Researcher: How does a small helical protein grip a surface that mixes exposed hydrophobic side chains with acidic ones? That is the problem posed by this site on UPF0102 protein GX096_11730, from a Clostridiales bacterium.

The target is: MNNERITPYAKGILGESRACEYLCQRGMTPLFQRVHSPFGEIDLVMMDQDILVMAEVKTREKATLESAMLSITPAKQKRLVLTARHFLGEHAEYAEHMVRFDIVLITKEGIYHLPNAFEA

The starting minibinder, of 79 residues, is: SKNDRKVAALQAILFLMRAVGRGGRVSDEEVARTASELSPAVARIFREYVERLRRAPPEDAEEVYKEGAREILRQVDAE

The predicted pose of the binder on its target:
Amino acid sequence: MNNERITPYAKGILGESRACEYLCQRGMTPLFQRVHSPFGEIDLVMMDQDILVMAEVKTREKATLESAMLSITPAKQKRLVLTARHFLGEHAEYAEHMVRFDIVLITKEGIYHLPNAFEA
Amino acid sequence: SKNDRKVAALQAILFLMRAVGRGGRVSDEEVARTASELSPAVARIFREYVERLRRAPPEDAEEVYKEGAREILRQVDAE
């Protein structure tokens, strides 16, 4: 068994699971993971009381908080919003929910939940 | 707490990023709301960079944002 390296894909899965657990401990309910659209992907879809939360997970365990923050770009924000619209078009059961976009940063310094990180 | 202060500072950095996408067009009310969660020293830096983004030509805006992010994080780490 070789455990010396984790691929970028495997690190993304571990980070998403850690973020999901972190948000659940703060009262959110997981609904979906890795929602795909022609425009991109949503890492986690959660329910926070009556608010539908689209969460982007950034795993930078070997990077500083500065570099993690600077990797968040307007282009990524646009793709996340477009993907959320596509998701909502396929899920009429959420038509009446307010939608929020959050970021979860997993860094060497800690896990940081940034609610309302993007405006739709 | 220290985590709450750091989160508030990260939210201010995200505000600056969104301001770049809006060509520096942000209301005084939005700025005040974001600043209200920051320490006085971090709020001063944040407001300075908001003003710089309001005046920056589009080709300079991303560099102004990055500089602001670094200054905010440096100040938070000093506190």
């Amino acid at each position: 068994m070789n455990n010396e390296r984790i691929t970028p894909y495997a690190k993304g899965i571990l980070g998403e699971s850690r973020a999901c657990e972190y948000l659940c401990q703060r009262g959110m309910t997981p609904l979906f993971q890795r929602v795909h659209s022609p425009f991109g992907e949503i890492d986690l879809v959660m329910m926070d009381q009556d608010i539908l939360v689209m969460a982007e997970v950034k795993t930078r365990e070997k990077a500083t908080l500065e570099s993690a923050m600077l990797s968040i770009t307007p282009a990524k924000q646009k793709r996340l919003v477009l993907t959320a619209r596509h998701f909502l078009g396929e899920h009429a059961e959420y038509a009446e929910h307010m939608v929020r976009f959050d970021i979860v940063l997993i860094t060497k310094e800690g896990i940081y939940h940034l609610p309302n990180a993007f405006e739709a | 707490s220290k985590n709450d202060r750091k989160v508030a500072a990260l939210q201010a950095i995200l505000f600056l990023m969104r301001a770049v996408g809006r060509g520096g067009r942000v209301s005084d009310e939005e700025v005040a709301r974001t600043a209200s969660e920051l320490s006085p020293a971090v709020a001063r830096i944040f407001r300075e960079y908001v003003e710089r983004l309001r005046r920056a030509p589009p080709e300079d805006a991303e560099e102004v944002y990055k500089e602001g992010a670094r200054e905010i994080l440096r100040q938070v780490d000093a506190e």

Modeller: The binder's first helix lies across target Leu65, Met69, Ile72, Tyr112 and Leu114, with target Glu109 and Glu119 at the edges. Its fourth helix meets the target helix bearing Glu66 and Leu70. All structures and binding changes here are computed predictions, not measurements.

Researcher: Take the starting design as the baseline. What does Arg70Tyr do in the binder's fourth helix, where the arginine forms a salt bridge with target Glu66?

Modeller: It is predicted to bind worse. Tyrosine still rests against that glutamate, but the salt bridge is gone, which probably explains the loss.

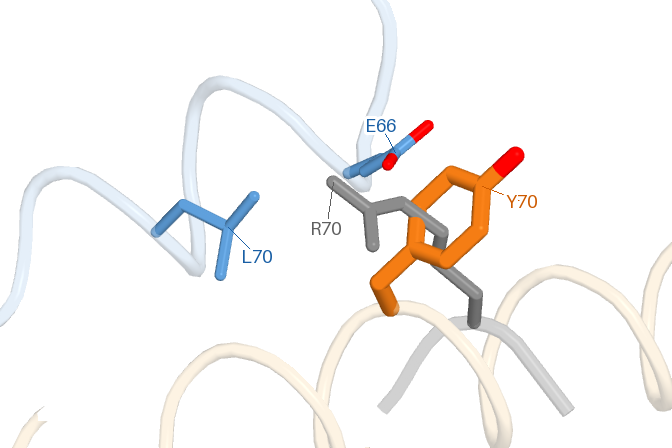
Arg70Tyr beside target Glu66 and Leu70, with the old side chain gray, the new one orange and target residues blue. Throughout, dashed lines are the polar contacts of just the one model drawn; the text follows the consensus of the predictions, so the two can differ.

Researcher: What about Leu14Asp/Tyr65Asp/Arg70Gln? Leu14 nestles among target Met69, Ile72, Leu114 and Ala117, Tyr65 touches target Leu70, and Arg70 makes that salt bridge.

Modeller: The predicted effect is strongly negative, and the binder has no reliable placement. Burying aspartate among hydrophobic groups is a plausible cause, though the edits cannot be separated.

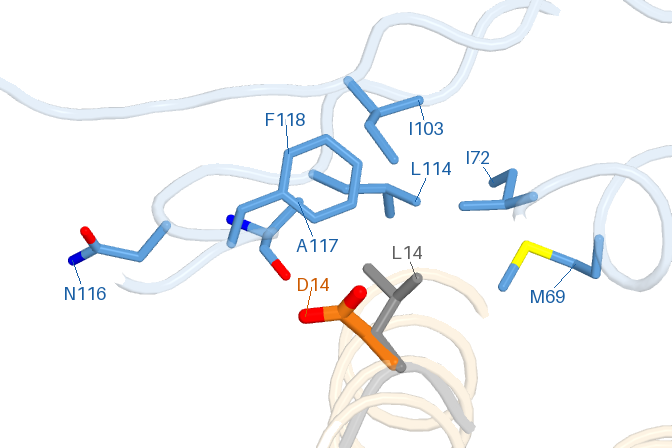
Leu14Asp, laid onto the earlier design's pose, near target Met69, Ile72, Leu114 and Ala117.

Researcher: In Leu10Trp/Arg18Lys/Glu30Asn, Leu10 contacts target Leu65, Met69, Tyr112 and Leu114. Arg18 hydrogen-bonds to the backbone of target Ala117, and Glu30, in the second helix, sits near the like charge of target Glu119.

Modeller: This variant is predicted to bind much worse, with an uncertain pose. Tryptophan may be too large for the leucine's space, but either other edit could contribute.

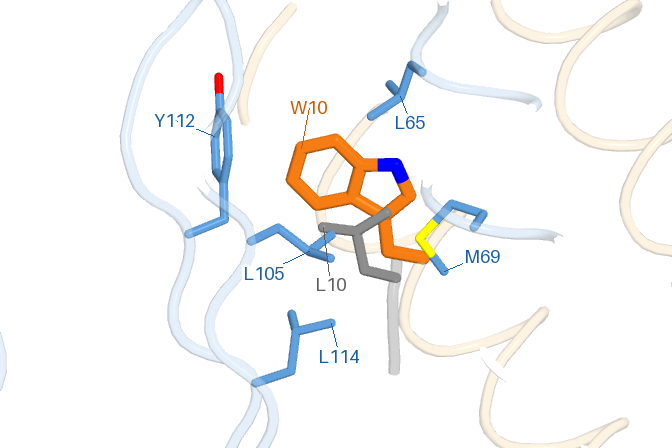
Leu10Trp among target Leu65, Met69, Tyr112 and Leu114.

Researcher: And Val7Ala, where the first-helix valine only grazes target Tyr112, His113 and Leu114?

Modeller: Predicted binding is essentially unchanged. Alanine makes no lasting contact, and binder Lys6 loses its salt bridge to target Glu109. The valine apparently contributes little, so the baseline stays.

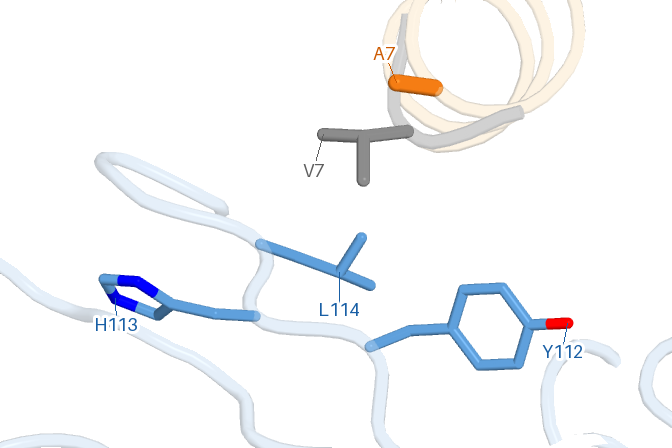
Val7Ala near target Tyr112, His113 and Leu114.

Researcher: Next is Gln11Arg/Arg18Ser/Val42Thr. Gln11 touches target Leu114 and hydrogen-bonds to the backbone of target Pro115. Arg18 bonds to target Ala117, while Val42, in the third helix, has no regular partner.

Modeller: The predicted effect is neutral. Arg11 preserves the bond to Pro115, while Ser18 merely brushes target Gln77 and Thr42 stays off the interface. Arg18's backbone bond seems dispensable in this combination.

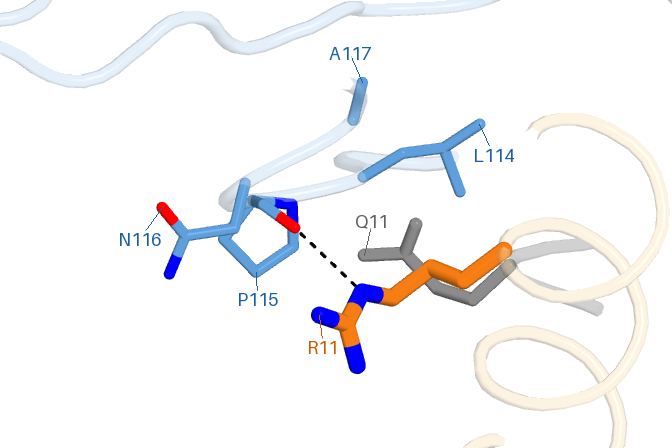
Gln11Arg beside target Leu114 and Pro115.

Researcher: How does Val7Ile/Arg18Met/Arg70Ser fare? It alters the lightly touching valine and the arginines that engage target Ala117 and Glu66.

Modeller: It is predicted to bind far worse, and no dependable pose emerges. Serine cannot supply Arg70's charge, which may be part of the reason, but no single edit can be blamed.

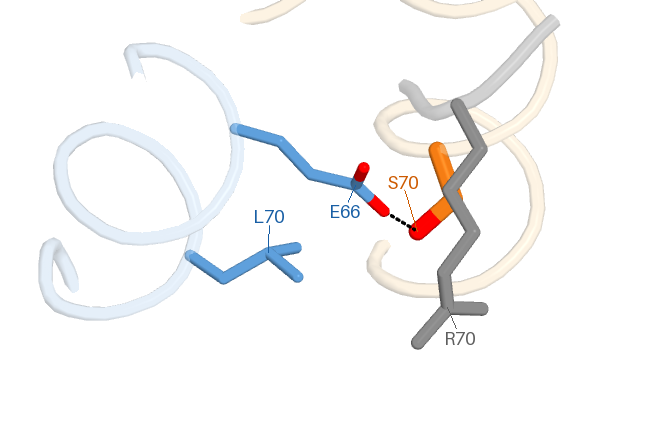
Arg70Ser near target Glu66 and Leu70.

Researcher: Consider Glu30Met/Tyr65Trp/Lys66Asp. Glu30 is close to target Glu119, and both Tyr65 and Lys66 lean on target Leu70.

Modeller: The predicted effect is negative. Trp65 keeps that contact, Asp66 hardly reaches it, and Met30 has no partner. Losing lysine's long chain, or adding an acid near an acidic surface, may outweigh any relief of repulsion at binder position 30.

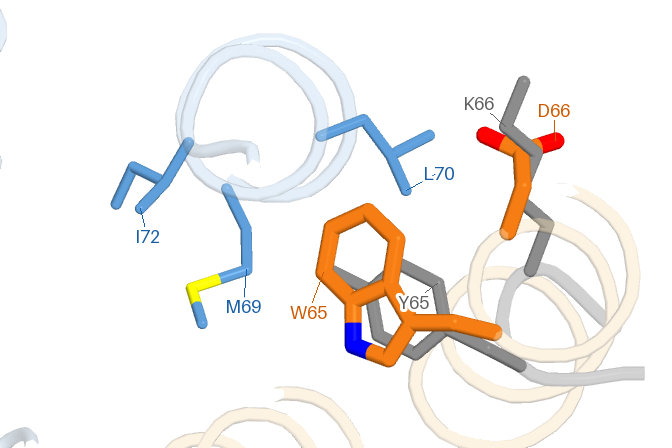
Tyr65Trp and Lys66Asp near target Met69, Leu70 and Ile72.

Researcher: What happens with Asn3Ser/Leu10Glu/Ala69Gln? Asn3 skims target Tyr112, Leu10 sits in the hydrophobic patch, and Ala69 just reaches target Leu70.

Modeller: Binding is predicted to be much worse, without a trustworthy pose. Glutamate at binder position 10 is the likeliest culprit, since stripping water from a charge is costly, though it is not isolated.

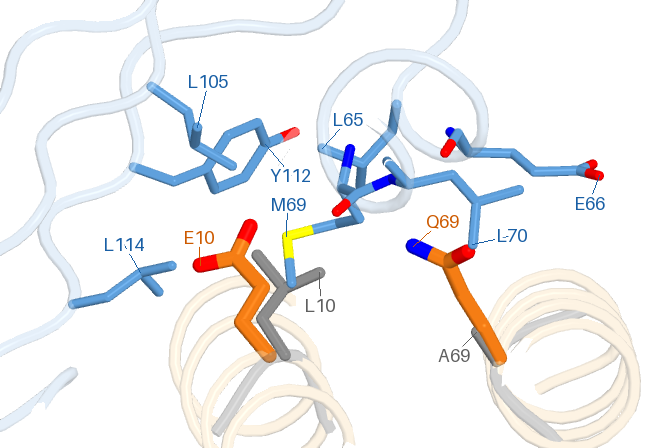
Leu10Glu and Ala69Gln, laid onto the earlier design's pose, near target Leu65, Met69, Leu70 and Tyr112.

Researcher: Gly21, late in the first helix, makes no consistent target contact. What does Gly21Arg do?

Modeller: It leaves predicted binding about the same. Arginine reaches target Pro74 and hydrogen-bonds to the backbone of target Glu119, but binder Gln11 and Met17 each lose some packing. Those changes may cancel.

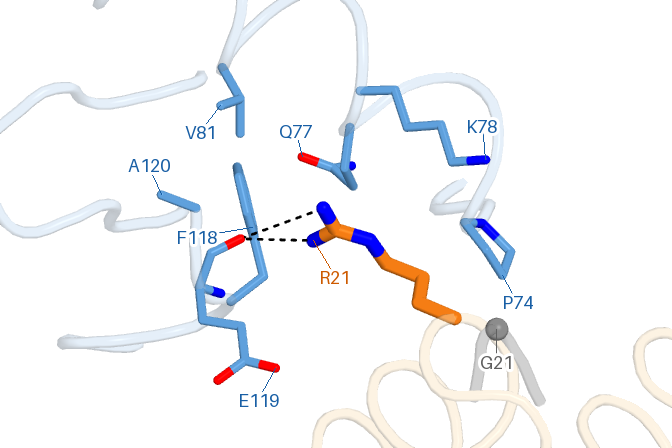
Gly21Arg near target Pro74 and Glu119.

Researcher: Then comes Lys6Arg/Leu10Tyr/Arg70Met. Lys6 touches target Leu65 and Tyr112 and pairs with Glu109, Leu10 fills the patch, and Arg70 pairs with target Glu66.

Modeller: Here the predicted effect is negative. Arg6 disengages, Tyr10 keeps only target Leu65 and Met69, and Met70 turns to target Leu70. New contacts around target Pro74 suggest a shifted binder, apparently without making up for the lost salt bridges and packing.

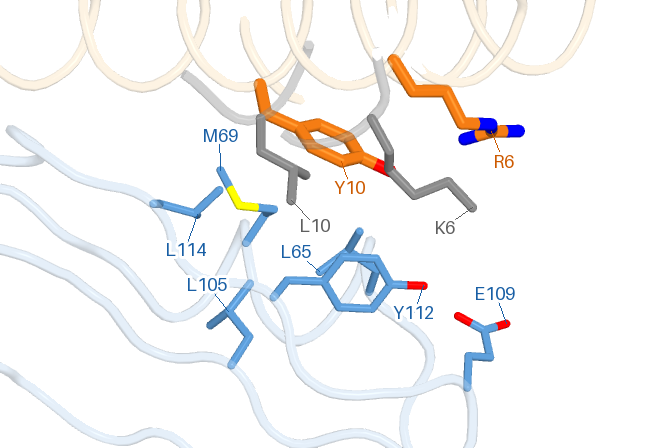
Leu10Tyr and Lys6Arg near target Leu65, Met69, Glu109 and Tyr112.

Researcher: What of Asp77Glu, near the binder's C-terminus, where aspartate has no stable target contact?

Modeller: No real change in binding is predicted. The longer acid approaches target Glu109, but the like charges seem tolerable at this edge. The starting design remains the baseline.

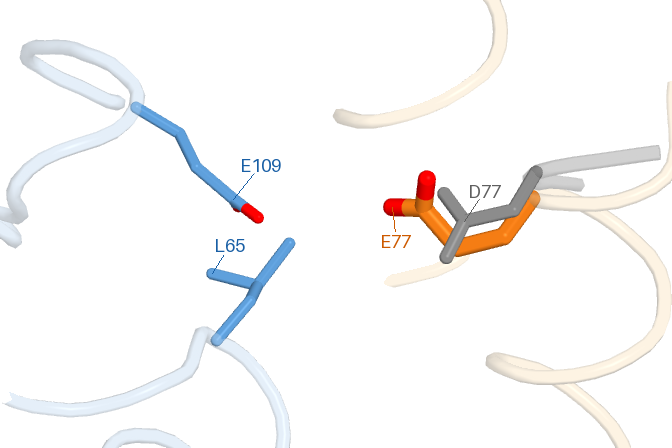
Asp77Glu near target Leu65 and Glu109.

Researcher: And Gln11Pro, replacing the glutamine that touches target Leu114 and bonds to the Pro115 backbone?

Modeller: That is predicted to bind worse. Proline makes neither contact, and binder Leu14 and Met17 also lose packing. It cannot donate a hydrogen bond and probably distorts the first helix.

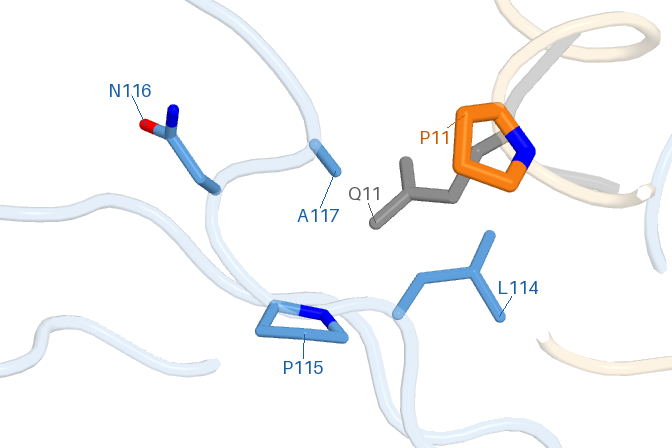
Gln11Pro beside target Leu114 and Pro115.

Researcher: What about Asp4Glu/Met17Lys/Asp77Glu? Neither aspartate engages the target, while Met17, in the first helix, lies against target Ile72, Pro74 and Phe118.

Modeller: The predicted effect is positive, and all three edits enter the baseline. Lys17 retains only the Pro74 contact, Glu4 has no partner, and Glu77 again nears target Glu109. Asp77Glu alone is neutral, which points to the other edits or the combination, but the contacts do not explain the gain.

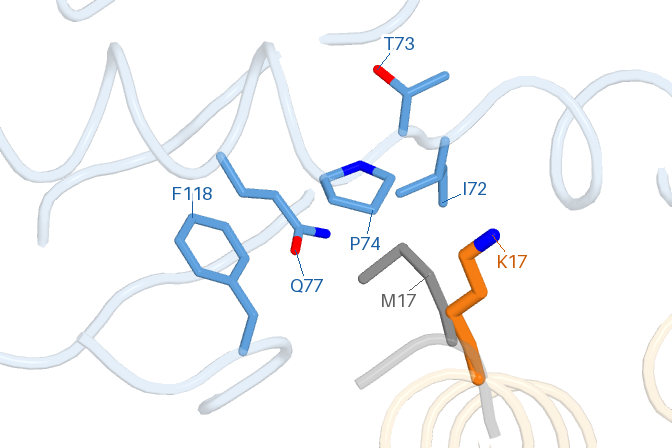
Met17Lys near target Ile72, Pro74 and Phe118.

Researcher: On that baseline, how does Arg70Gln alone fare, given the arginine's salt bridge with target Glu66?

Modeller: It is predicted to bind worse. Glutamine still touches Glu66 and even hydrogen-bonds to it. Together with the tyrosine result, this suggests that the positive charge itself matters.

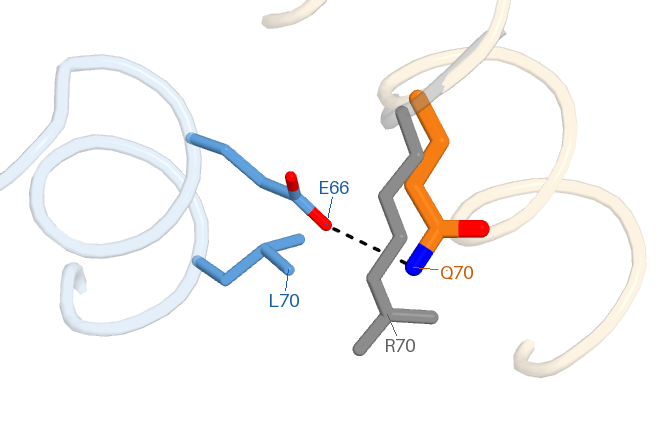
Arg70Gln beside target Glu66 and Leu70.

Researcher: Next door in the fourth helix, Ala69 makes only glancing contact with target Leu70. What does Ala69Leu do?

Modeller: This one is predicted to bind better and joins the baseline. Leucine settles against target Glu66 and Leu70, probably filling space that alanine leaves open. Binder Tyr65 meanwhile loses its close contact with Leu70.

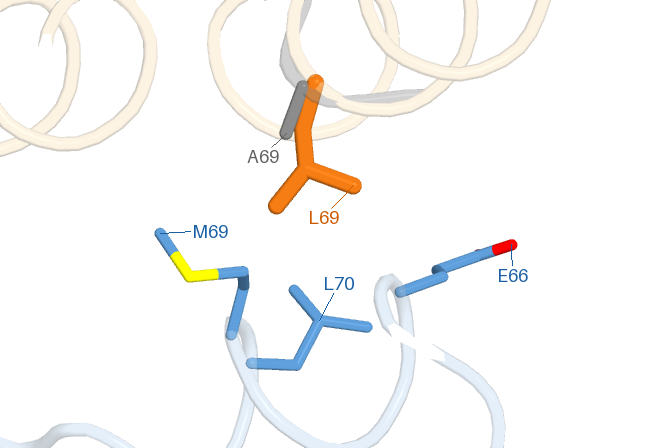
Ala69Leu beside target Glu66, Met69 and Leu70.

Researcher: Now take Val7Ile/Lys66Glu/Leu73Phe. In this baseline Val7 contacts target Tyr112, Lys66 meets target Leu70, and Leu73 covers target Leu65 and Glu66.

Modeller: The predicted effect is large and negative. The new residues keep those partners and Phe73 adds target Met69, but binder Asn3, Lys6 and Gln11 lose contacts along the target strand. Extra bulk may displace the first helix, or the charge reversal may hurt.

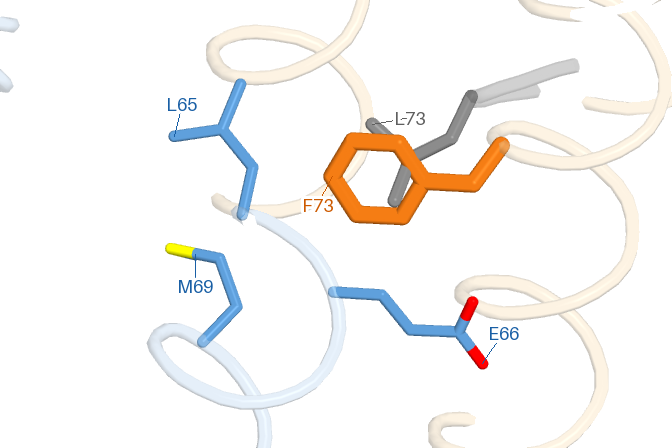
Leu73Phe near target Leu65, Glu66 and Met69.

Researcher: And Leu14Phe/Arg33Ser/Glu71Arg? Leu14 now touches target Met69, Leu114 and Ala117. Arg33, in the second helix, and Glu71, in the fourth, are off the interface.

Modeller: It is predicted to bind far worse. Phe14 additionally reaches target Ile72 and Ile103, yet binder Asn3 and Gln11 lose their hydrogen bonds to the target backbone. The ring may wedge the surfaces apart, although the other edits could matter.

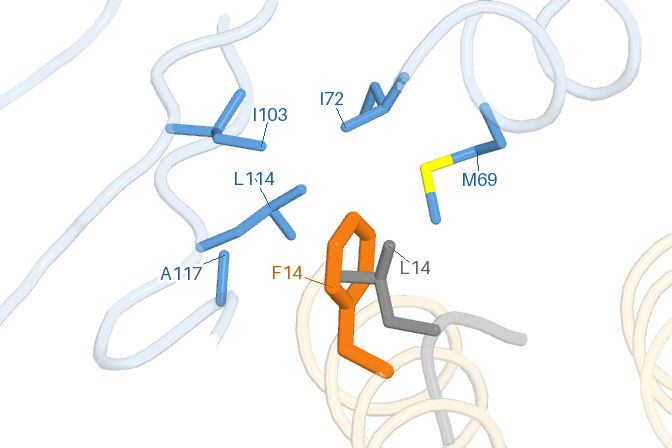
Leu14Phe among target Met69, Ile72, Ile103, Leu114 and Ala117.

Researcher: What does Arg33Ser do by itself, at that position without a target partner?

Modeller: Its predicted effect is neutral, so it is not kept. Serine also stays clear of the target. The previous loss therefore more likely involves Leu14Phe or Glu71Arg.

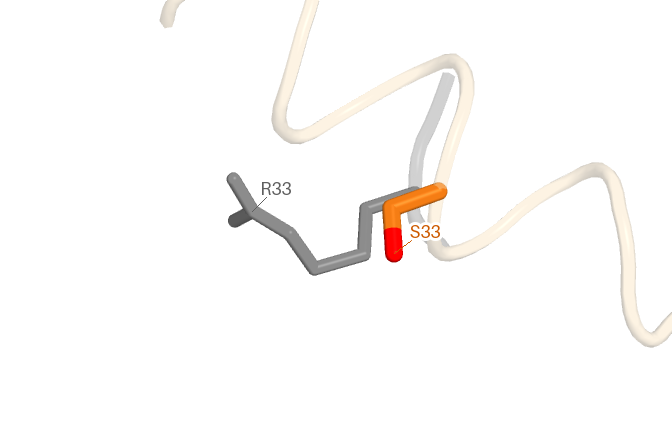
Arg33Ser, with no target residue close enough to be drawn.

Researcher: Tyr65, in the binder's fourth helix, now only brushes target Met69 and Leu70. How does Tyr65Met fare?

Modeller: It is predicted to bind better and is carried forward. Methionine has no persistent target contact, but binder Lys17 gains hydrogen bonds to the backbone of target Met69 and Ile72. Removing the ring may give lysine room to reach them.

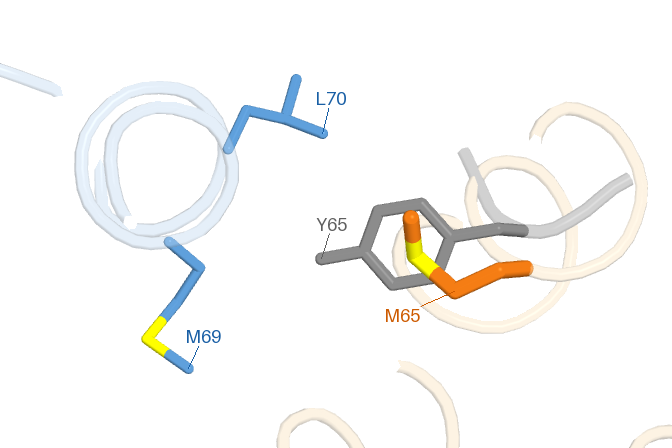
Tyr65Met near target Met69 and Leu70.

Researcher: Which design is best overall?

Modeller: The one carrying Asp4Glu/Met17Lys/Tyr65Met/Ala69Leu/Asp77Glu. It is predicted to bind far better than the start, with a confidently modelled interface.

Its sequence is: SKNERKVAALQAILFLKRAVGRGGRVSDEEVARTASELSPAVARIFREYVERLRRAPPEDAEEVMKEGLREILRQVEAE

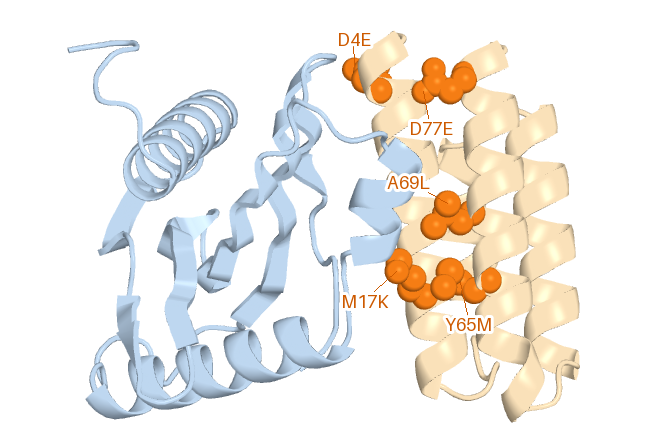
The whole final complex, with the target pale blue, the binder pale orange and side chains that differ from the start as orange spheres.

Researcher: So what does this target want from a binder?

Modeller: The predictions favor medium-sized aliphatic side chains at the center: binder Leu10, Ile13 and Leu14 over the target's Met69 patch, and binder Leu69 and Leu73 against the target helix from Leu65 to Leu70. Around these, they favor a positive charge at binder position 70 facing target Glu66, a hydrogen-bond donor at binder position 11 for the Pro115 backbone, and binder Lys17 reaching the target backbone, with methionine preferred to tyrosine at binder position 65. Binder Lys6 and Arg22 pair with target Glu109 and Glu119, though their value is less clear.

The predictions argue against proline at binder position 11 and against neutralizing Arg70. They also disfavor acids at binder positions 10, 14 and 66 and aromatic rings at 10, 14 and 73, though that evidence comes only from combined edits.